# Shaping a minibinder against a TfoX N-terminal domain

The target is a TfoX N-terminal domain-containing protein from the Bacteroidota/Chlorobiota group: MAYDEHLGDRIRQILKSKTVPFHDKKMMGGLVFMVNDKMCCGIHIDKKFGDSLLMAKIGVEAYEQEIHKEECLPMDFTGRPMKGYIFVTPKGFDMDADLDYWIDKAVGYNKTLTK

The starting binder has 80 residues in three helices: MSEAERRARLERYVRRLRRLVRRLERMLRRRASARRFERLARRIERLFRRVQREFPPEVANEAIGSVAMEFRLIQNAHNQ

Folding the sequences together gives this model.
């Protein structure tokens, strides 16, 4: 059970290009990118898709705007969505511009948490 | 309830969730019975829901996000 290392490298490249300090943290079947000591985005293996999902912590306001998109899924493992967190399926990040979009959202929200 | 008291209560919830999720992971690795695994998983779910009811979403989900990710990944591995 291993997350997609290539997706991890794509995320690292974007964070570096935006001059965002980060470190990653491995989990069972996943990877989380920590920014300012807070979870920012990550990778989650989901066998339903046979592949890796992008996790993005974008906050409640952006979540409510984005969750209706076809490529977006709620983080809903307690029977209640964790508003503020979104899973994105591969069609939502296979293009570099689309992945950049989600990382931008996550980084932008993360910046609001430090104040 | 004061802000300090609210924060302390939330931190206690998070510590409890971490302990239970670590126990669940150990059960998965040791191949504990599906019944025992699922019973603990339901207890963890109820505790997550309690935190989500007691605290605003932005506060609750910030505090529990990391352990919630771990919990989901453990459950996915169990259900393979």
């Amino acid at each position: 059970m291993a997350y997609d290392e290539h997706l991890g490298d794509r995320i690292r490249q974007i964070l570096k290009s935006k001059t965002v300090p980060f470190h990653d943290k491995k989990m069972m079947g996943g990877l989380v990118f920590m920014v300012n000591d807070k979870m920012c985005c990550g990778i989650h293996i989901d066998k339903k898709f046979g592949d890796s999902l992008l996790m993005a912590k974008i906050g409640v306001e952006a979540y409510e705007q984005e969750i209706h998109k076809e490529e977006c899924l709620p983080m809903d493992f307690t029977g209640r969505p964790m508003k503020g967190y979104i899973f994105v399926t591969p069609k939502g990040f296979d293009m570099d511009a689309d992945l950049d979009y989600w990382i931008d959202k996550a980084v932008g929200y993360n910046k609001t948490l430090t104040k | 309830m004061s802000e300090a008291e609210r924060r302390a209560r939330l931190e206690r919830y998070v510590r409890r969730l971490r302990r239970l999720v670590r126990r669940l992971e150990r059960m998965l690795r040791r191949r504990a019975s599906a019944r025992r695994f699922e019973r603990l998983a339901r207890r963890i779910e109820r505790l997550f829901r309690r935190v989500q009811r007691e605290f605003p979403p932005e506060v609750a989900n910030e505090a529990i996000g990391s352990v919630a990710m771990e919990f989901r990944l453990i459950q996915n591995a169990h259900n393979q």

The site is rich in methionine. Target strands supply Met27, Val32, Met39, Met55 and Phe87, and loops add Met28, Met75, Phe77 and Met82, with polar groups such as Lys25, His44 and Lys57 among them. Binder helix 3 makes most of the contacts, while helix 2 meets the target's Phe77 loop and helix 1 reaches its Met28.

All structures and outcomes here are computed predictions, and none has been checked by experiment. Each variant swaps binder residues in the working design, the best one so far, and is compared with it.

## Helix 3 and the target's loops

What follows from Asn61→Tyr/Ala68→Ile/Arg72→Lys, all in helix 3? Asn61 hydrogen-bonds to target Lys83 and Tyr85, Ala68 rests on target Phe77 and Met82, and Arg72 forms a salt bridge with target Asp46.

Result: The variant ranks worse. The pose shifts, Tyr61 keeps only target Met82, and Lys72 trades the salt bridge for a bond to the target's Asp76 backbone. Ile68 has the same partners as alanine. Either lost polar contacts or added bulk could be responsible.

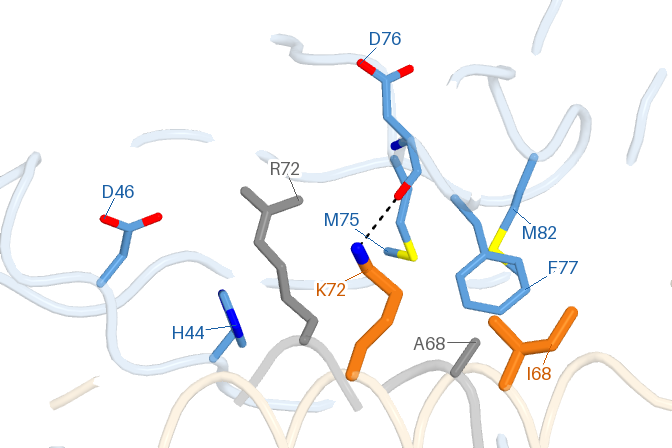
Arg72→Lys and Ala68→Ile near target Asp46, Asp76, Phe77 and Met82, with old side chains gray, new ones orange and target residues blue. These views use one predicted model apiece and draw its polar contacts as dashes; the text follows the consensus of the predictions, so the two can differ.

What about Asn61→Trp alone? Besides its hydrogen bonds, the asparagine lies against target Met82 and Tyr85.

Result: Predicted affinity is far lower, and no reliable binding pose emerges. The large indole may not fit here.

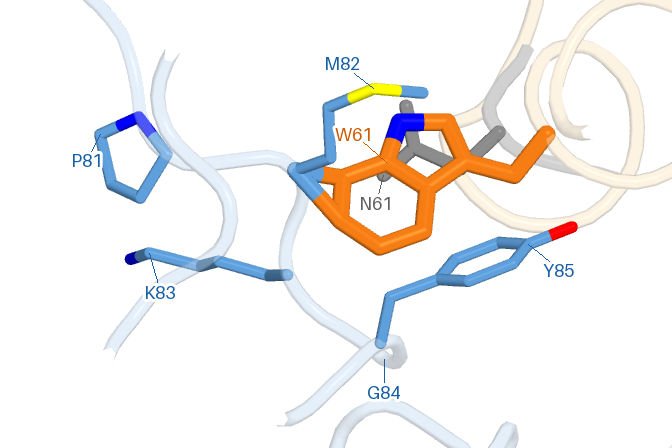
Asn61→Trp beside target Met82, Lys83 and Tyr85.

How does Ala68→Leu fare, enlarging the methyl group that meets target Phe77 and Met82?

Result: The swap is predicted to diminish binding. Leucine keeps both partners, but binder Phe48 and Gln52 lose their interactions with target Thr78. Its bulk may nudge the loop away.

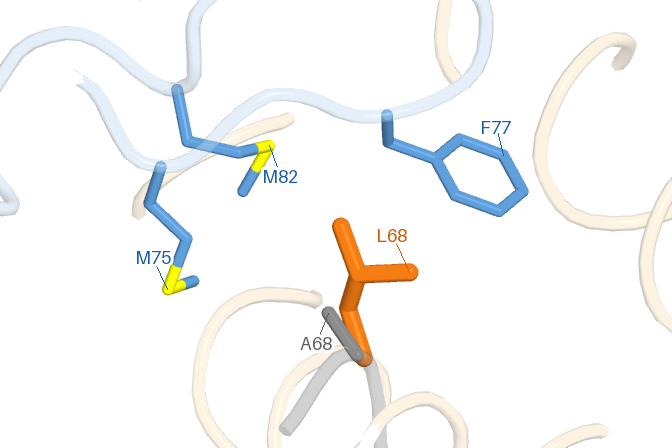
Ala68→Leu among target Met75, Phe77 and Met82.

What does Gln52→Leu/Asn76→Arg do? Gln52, in helix 2, hydrogen-bonds to target Thr78, and Asn76, late in helix 3, to target His44 and the Ile45 backbone.

Result: This is a poorer predicted binder. Leu52 only grazes Thr78, and Arg76 gains a salt bridge to target Asp46 as binder Arg72 loses its own. The new charge seems merely to relocate an interaction.

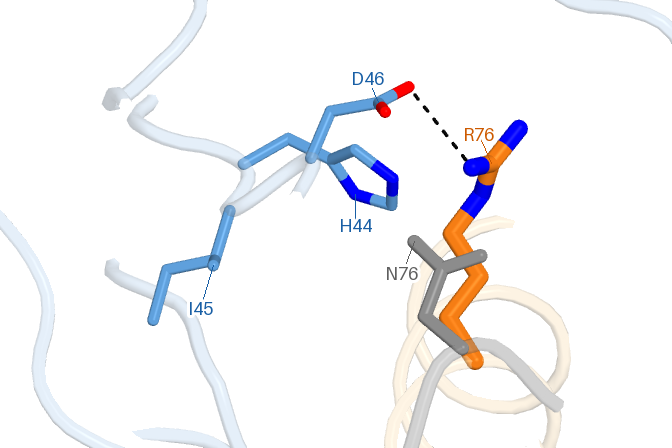
Asn76→Arg with target His44, Ile45 and Asp46.

And Ala68→Thr, again where the alanine meets target Phe77 and Met82?

Result: The predicted effect is neutral. Threonine also reaches target Met75, which binder Met69 lets go. A modest side chain appears tolerable here, but the working design keeps alanine.

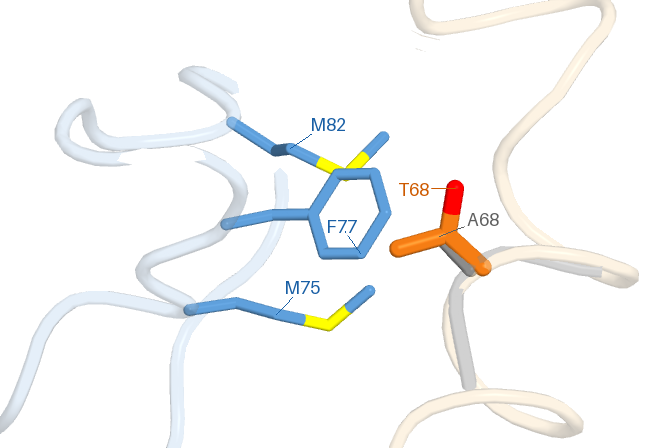
Ala68→Thr among target Met75, Phe77 and Met82.

What happens with Asn61→Arg/Ala77→Leu, at opposite ends of helix 3? Asn61 bonds to target Lys83 and Tyr85, while Ala77 just brushes target Met28.

Result: The pair ranks far worse and cannot be placed with confidence. The tryptophan variant makes bulk at 61 a suspect, although Leu77 may contribute.

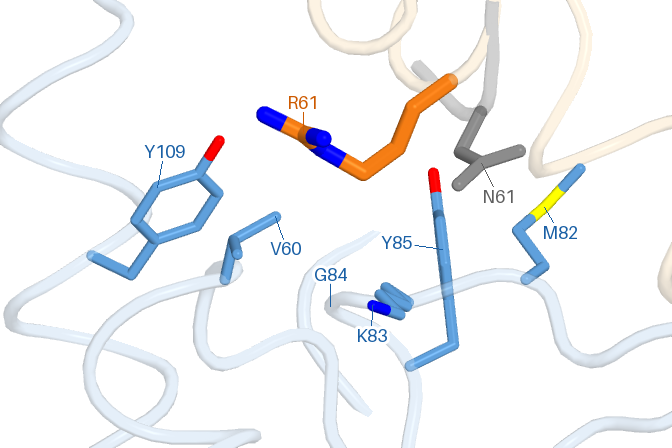
Asn61→Arg near target Met82, Lys83, Tyr85 and Tyr109.

Where does Gln52→Ser/Gly65→Lys lead? Gln52 contacts target Thr78 and Arg80, and Gly65, in helix 3, skims target Met39, Met75, Met82 and Tyr85.

Result: It is predicted to be strongly deleterious, with no dependable pose. A long, charged chain plausibly lacks room at 65, though the two swaps are not separated.

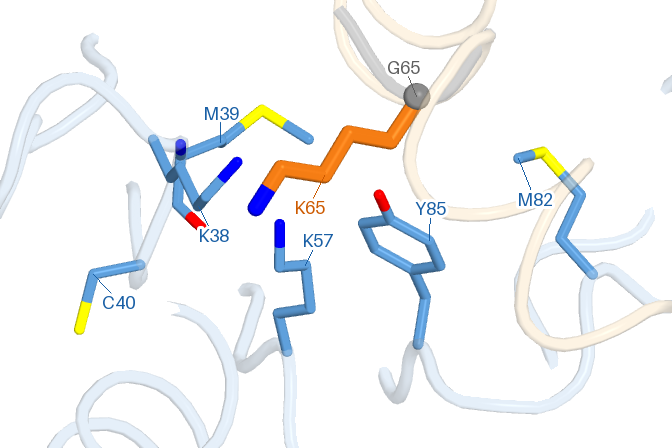
Gly65→Lys, laid onto the earlier design's pose, near target Met39, Lys57, Met82 and Tyr85.

How do two lysines behave in Phe71→Lys/Asn76→Lys? Phe71, in helix 3, leans on target Phe77, and Asn76 bonds to target His44 and Ile45.

Result: Predicted affinity is lower. Lys71 finds no lasting partner, and Lys76 hardly reaches Ile45. Aromatic packing and hydrogen bonds are apparently given up for little return.

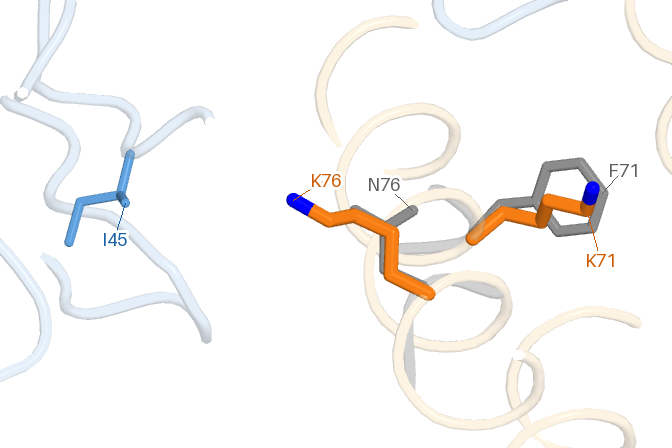
Asn76→Lys and Phe71→Lys with target Ile45, the old binder laid onto the new pose.

## The target's strands and their rim

What comes of Met69→Phe, midway along helix 3? The methionine sits against target Met39, Met55, Met75 and Phe87.

Result: The swap is predicted to boost binding greatly and enters the working design. The ring keeps those partners and adds target Val32, Gly42 and His44, suggesting that it fills a largely hydrophobic hollow more completely. Binder Glu62 also gains a hydrogen bond to target Tyr109.

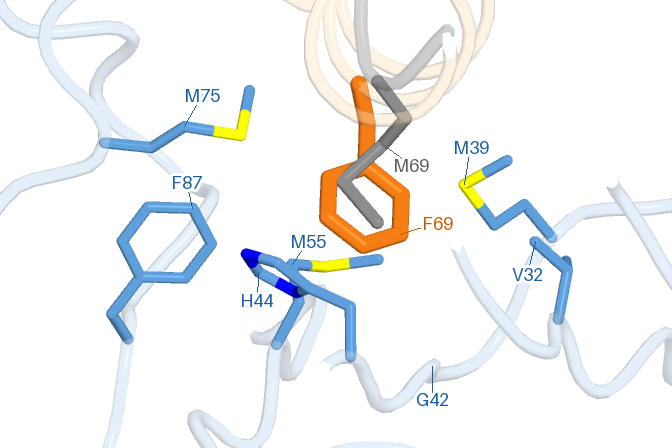
Met69→Phe among target Val32, Met39, Gly42, His44, Met55, Met75 and Phe87.

With Phe69 in place, what does Glu25→Asp/Ile64→Ala/Leu73→Ser do? Glu25, in helix 1, brushes target Met27 and Met28. In helix 3, Ile64 meets target Met82, and Leu73 covers target Met27, Gly29, Gly30 and His44.

Result: This is a far poorer predicted binder. Asp25 remains marginal, Ala64 scarcely reaches Met82, and Ser73 retains only Gly29. Lost hydrophobic cover is the likely cost.

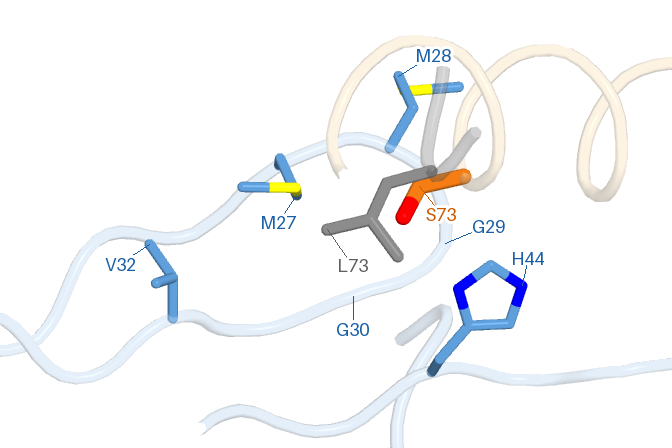
Leu73→Ser beside target Met27, Gly29, Gly30 and His44.

How does Gly65→Asn fare, where the glycine now lightly touches target Met75, Met82 and Tyr85?

Result: It ranks far worse. Asparagine contacts target Met39 and bonds to Tyr85, but binder Gln52 and Glu62 lose hydrogen bonds and Ile64 leaves target Met82. A side chain here may prevent the helix from seating closely.

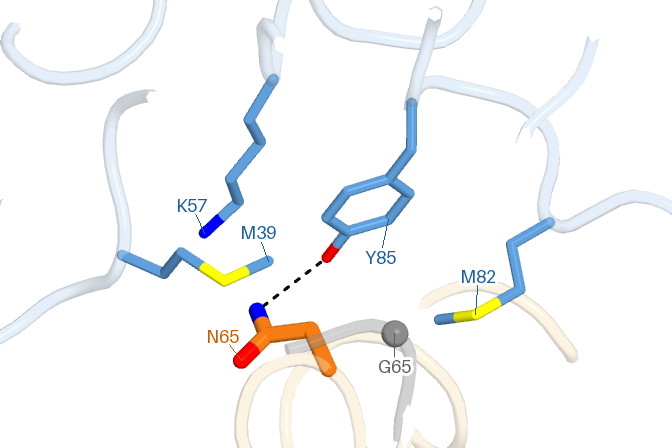
Gly65→Asn with target Met39, Lys57, Met82 and Tyr85.

What about Asn76→Trp? The asparagine currently bonds to the backbone of target Ile45 and Lys47.

Result: Predicted affinity is much lower. Tryptophan lies on target Gly29, His44 and Ile45 and keeps the Ile45 bond, but loses the one to Lys47. A compact amide seems better matched to this stretch of backbone.

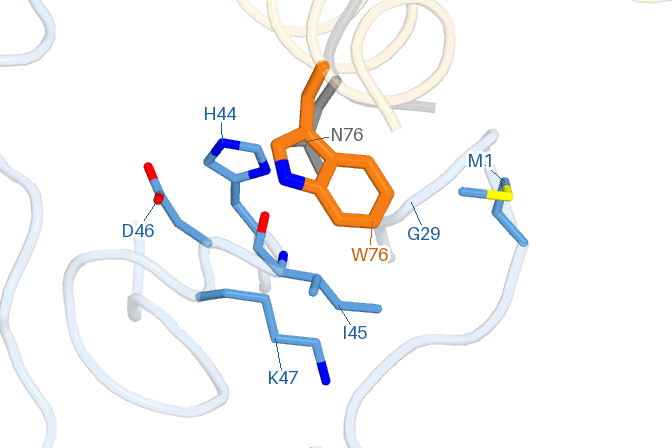
Asn76→Trp near target Gly29, His44, Ile45 and Lys47.

## Helix 2 and the start of helix 3

What does Phe48→Asn change, replacing a helix 2 ring that rests on target Phe77?

Result: It ranks about the same, and Phe48 stays. Asparagine still meets Phe77 and bonds to target Thr78, while binder Gln52 loses its bond there, perhaps an even exchange.

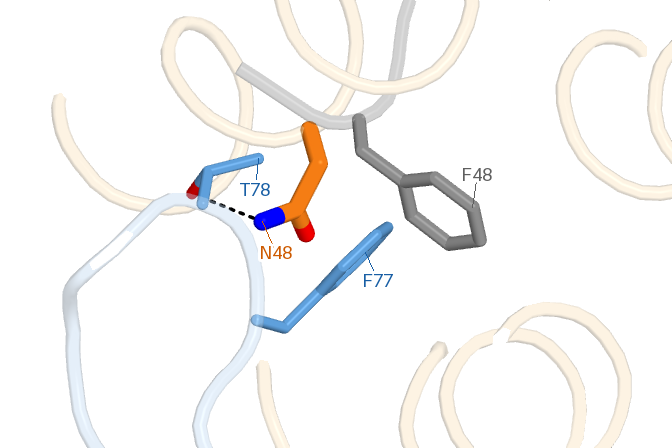
Phe48→Asn beside target Phe77 and Thr78.

Where does Glu45→Arg/Asn61→Ala lead? Glu45, in helix 2, grazes target Thr78, and Asn61 by now only rests on target Met82.

Result: The pair is predicted to be beneficial, and both swaps are carried forward. Arg45 only skims target Phe77 and Thr78, Ala61 keeps Met82, and binder Gln52 gains target Arg80 and Met82. A smaller residue at 61 may let that loop settle closer, but neither swap is tested alone.

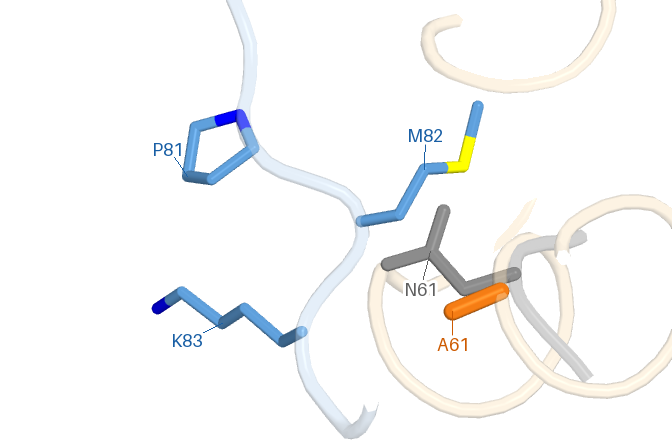
Asn61→Ala with target Pro81, Met82 and Lys83.

What follows from Phe48→Asn/Glu62→Leu/Glu70→Ile? Phe48 meets target Phe77. In helix 3, Glu62 pairs with target Lys57 and bonds to Tyr109, while Glu70 pairs with target Lys25.

Result: The variant is predicted to diminish binding sharply. It adopts a different pose, with Leu62 near target Met27 and His44 and Ile70 on target Phe49. Since Phe48→Asn was neutral earlier, one or both salt bridges probably help position the helix.

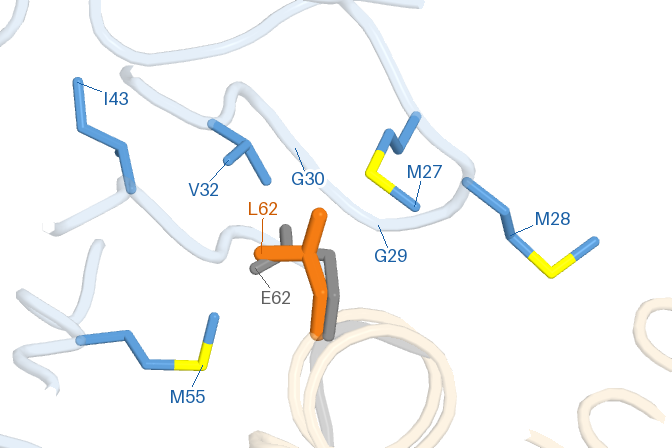
Glu62→Leu near target Met27, Gly29, Gly30 and Met55, the old binder laid onto the new pose.

How does Phe55→Pro fare, in the loop before helix 3, where phenylalanine has no consistent target partner?

Result: It ranks worse. Proline has no partner either, and the contacts do not clearly explain the decline.

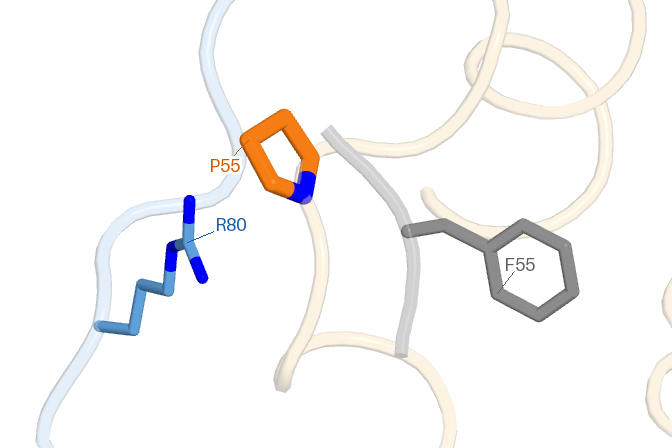
Phe55→Pro with target Arg80, the old binder laid onto the new pose.

## The flanks of helix 3

What comes of Ala61→Gln/Leu73→Glu? Ala61 touches target Met82, and Leu73 spans target Met27, Gly29, Gly30 and His44.

Result: Predicted affinity is lower, despite new hydrogen bonds from Gln61 to target Tyr109 and from Glu73 to His44. Glutamate abandons Met27 and the glycines, so a charge may suit that patch poorly, though renewed bulk at 61 could also matter.

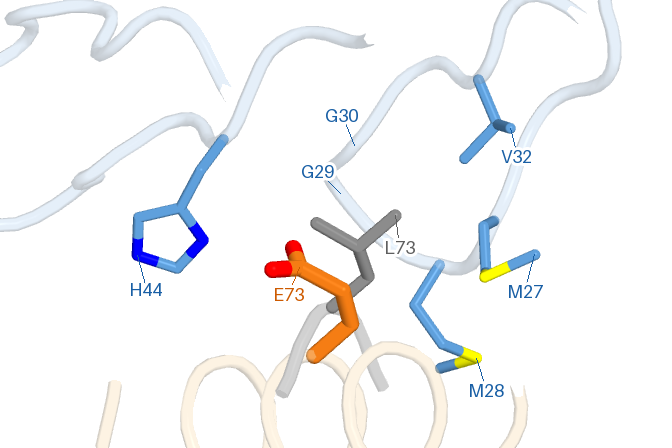
Leu73→Glu among target Met27, Met28, Gly29, Gly30 and His44.

And Arg22→Trp/Leu73→Ser/Ala77→Gln? Arg22, in helix 1, has no stable target contact, Leu73 covers the same patch, and Ala77 meets target Met28.

Result: The combination is predicted to be deleterious. Trp22 stays unengaged, Gln77 touches target Met28 and Gly29, and Ser73 offers just a hydrogen bond to target His44. Losing leucine's packing is again a plausible cause.

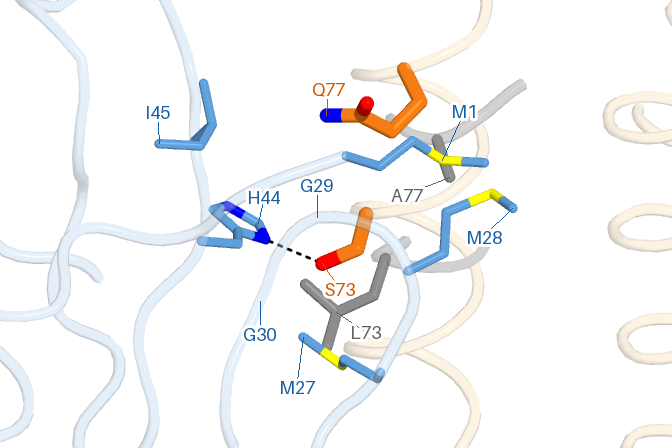
Leu73→Ser and Ala77→Gln near target Met27, Met28, Gly29 and His44.

What does Gln52→Met/Ser66→Tyr/Arg72→Ile do? Gln52 bonds to target Thr78 and Arg80. Ser66 touches target Met39 and bonds through its backbone to Tyr85, while Arg72 pairs with target Asp46 and lies on Phe87.

Result: This is a better predicted binder and becomes the working design. Met52 rests on target Arg80 and Met82. Tyr66 bonds to target Lys25 and lies against Met27, Met34 and Met39, and Ile72 nestles among target Met75, Phe77 and Phe87. Added nonpolar packing seems to outweigh the lost polar bonds, though no single swap can take the credit.

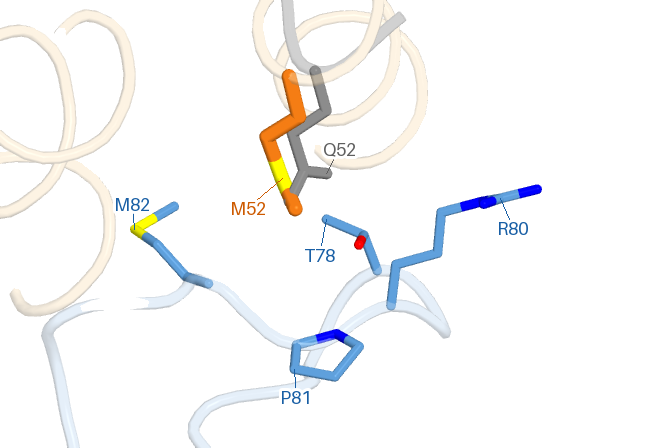
Gln52→Met with target Thr78, Arg80, Pro81 and Met82.

## The whole interface

The best design overall carries Glu45→Arg/Gln52→Met/Asn61→Ala/Ser66→Tyr/Met69→Phe/Arg72→Ile. It ranks far better than the start, and its interface is predicted with confidence.

Its sequence is: MSEAERRARLERYVRRLRRLVRRLERMLRRRASARRFERLARRIRRLFRRVMREFPPEVAAEAIGYVAFEFILIQNAHNQ

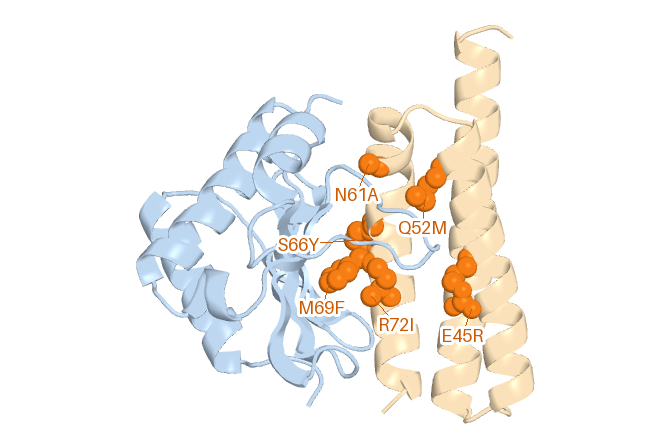
The final complex, with the target pale blue, the binder pale orange and side chains that differ from the start as orange spheres.

The predictions favor a hydrophobic helix 3 face laid across the target's methionines. The clearest evidence is for phenylalanine at binder position 69, reaching target Val32, Met39, Met55 and Phe87. Binder Met52, Tyr66 and Ile72 are favored as a group, as are Arg45 and Ala61. Leu73 appears worth keeping, since every variant with a polar residue there ranks worse, although each carries other swaps.

Around that core, the predictions favor small binder residues: glycine at 65, alanine or threonine at 68, and alanine or asparagine at 61. They also favor keeping Asn76 against the target backbone and, less certainly, Glu62 and Glu70 near the target's lysines. They argue against bulk at the close-fitting positions, proline at 55 and charge in place of Phe71 or Leu73. On this target, a new contact seems to help only when the rest of the helix can stay seated.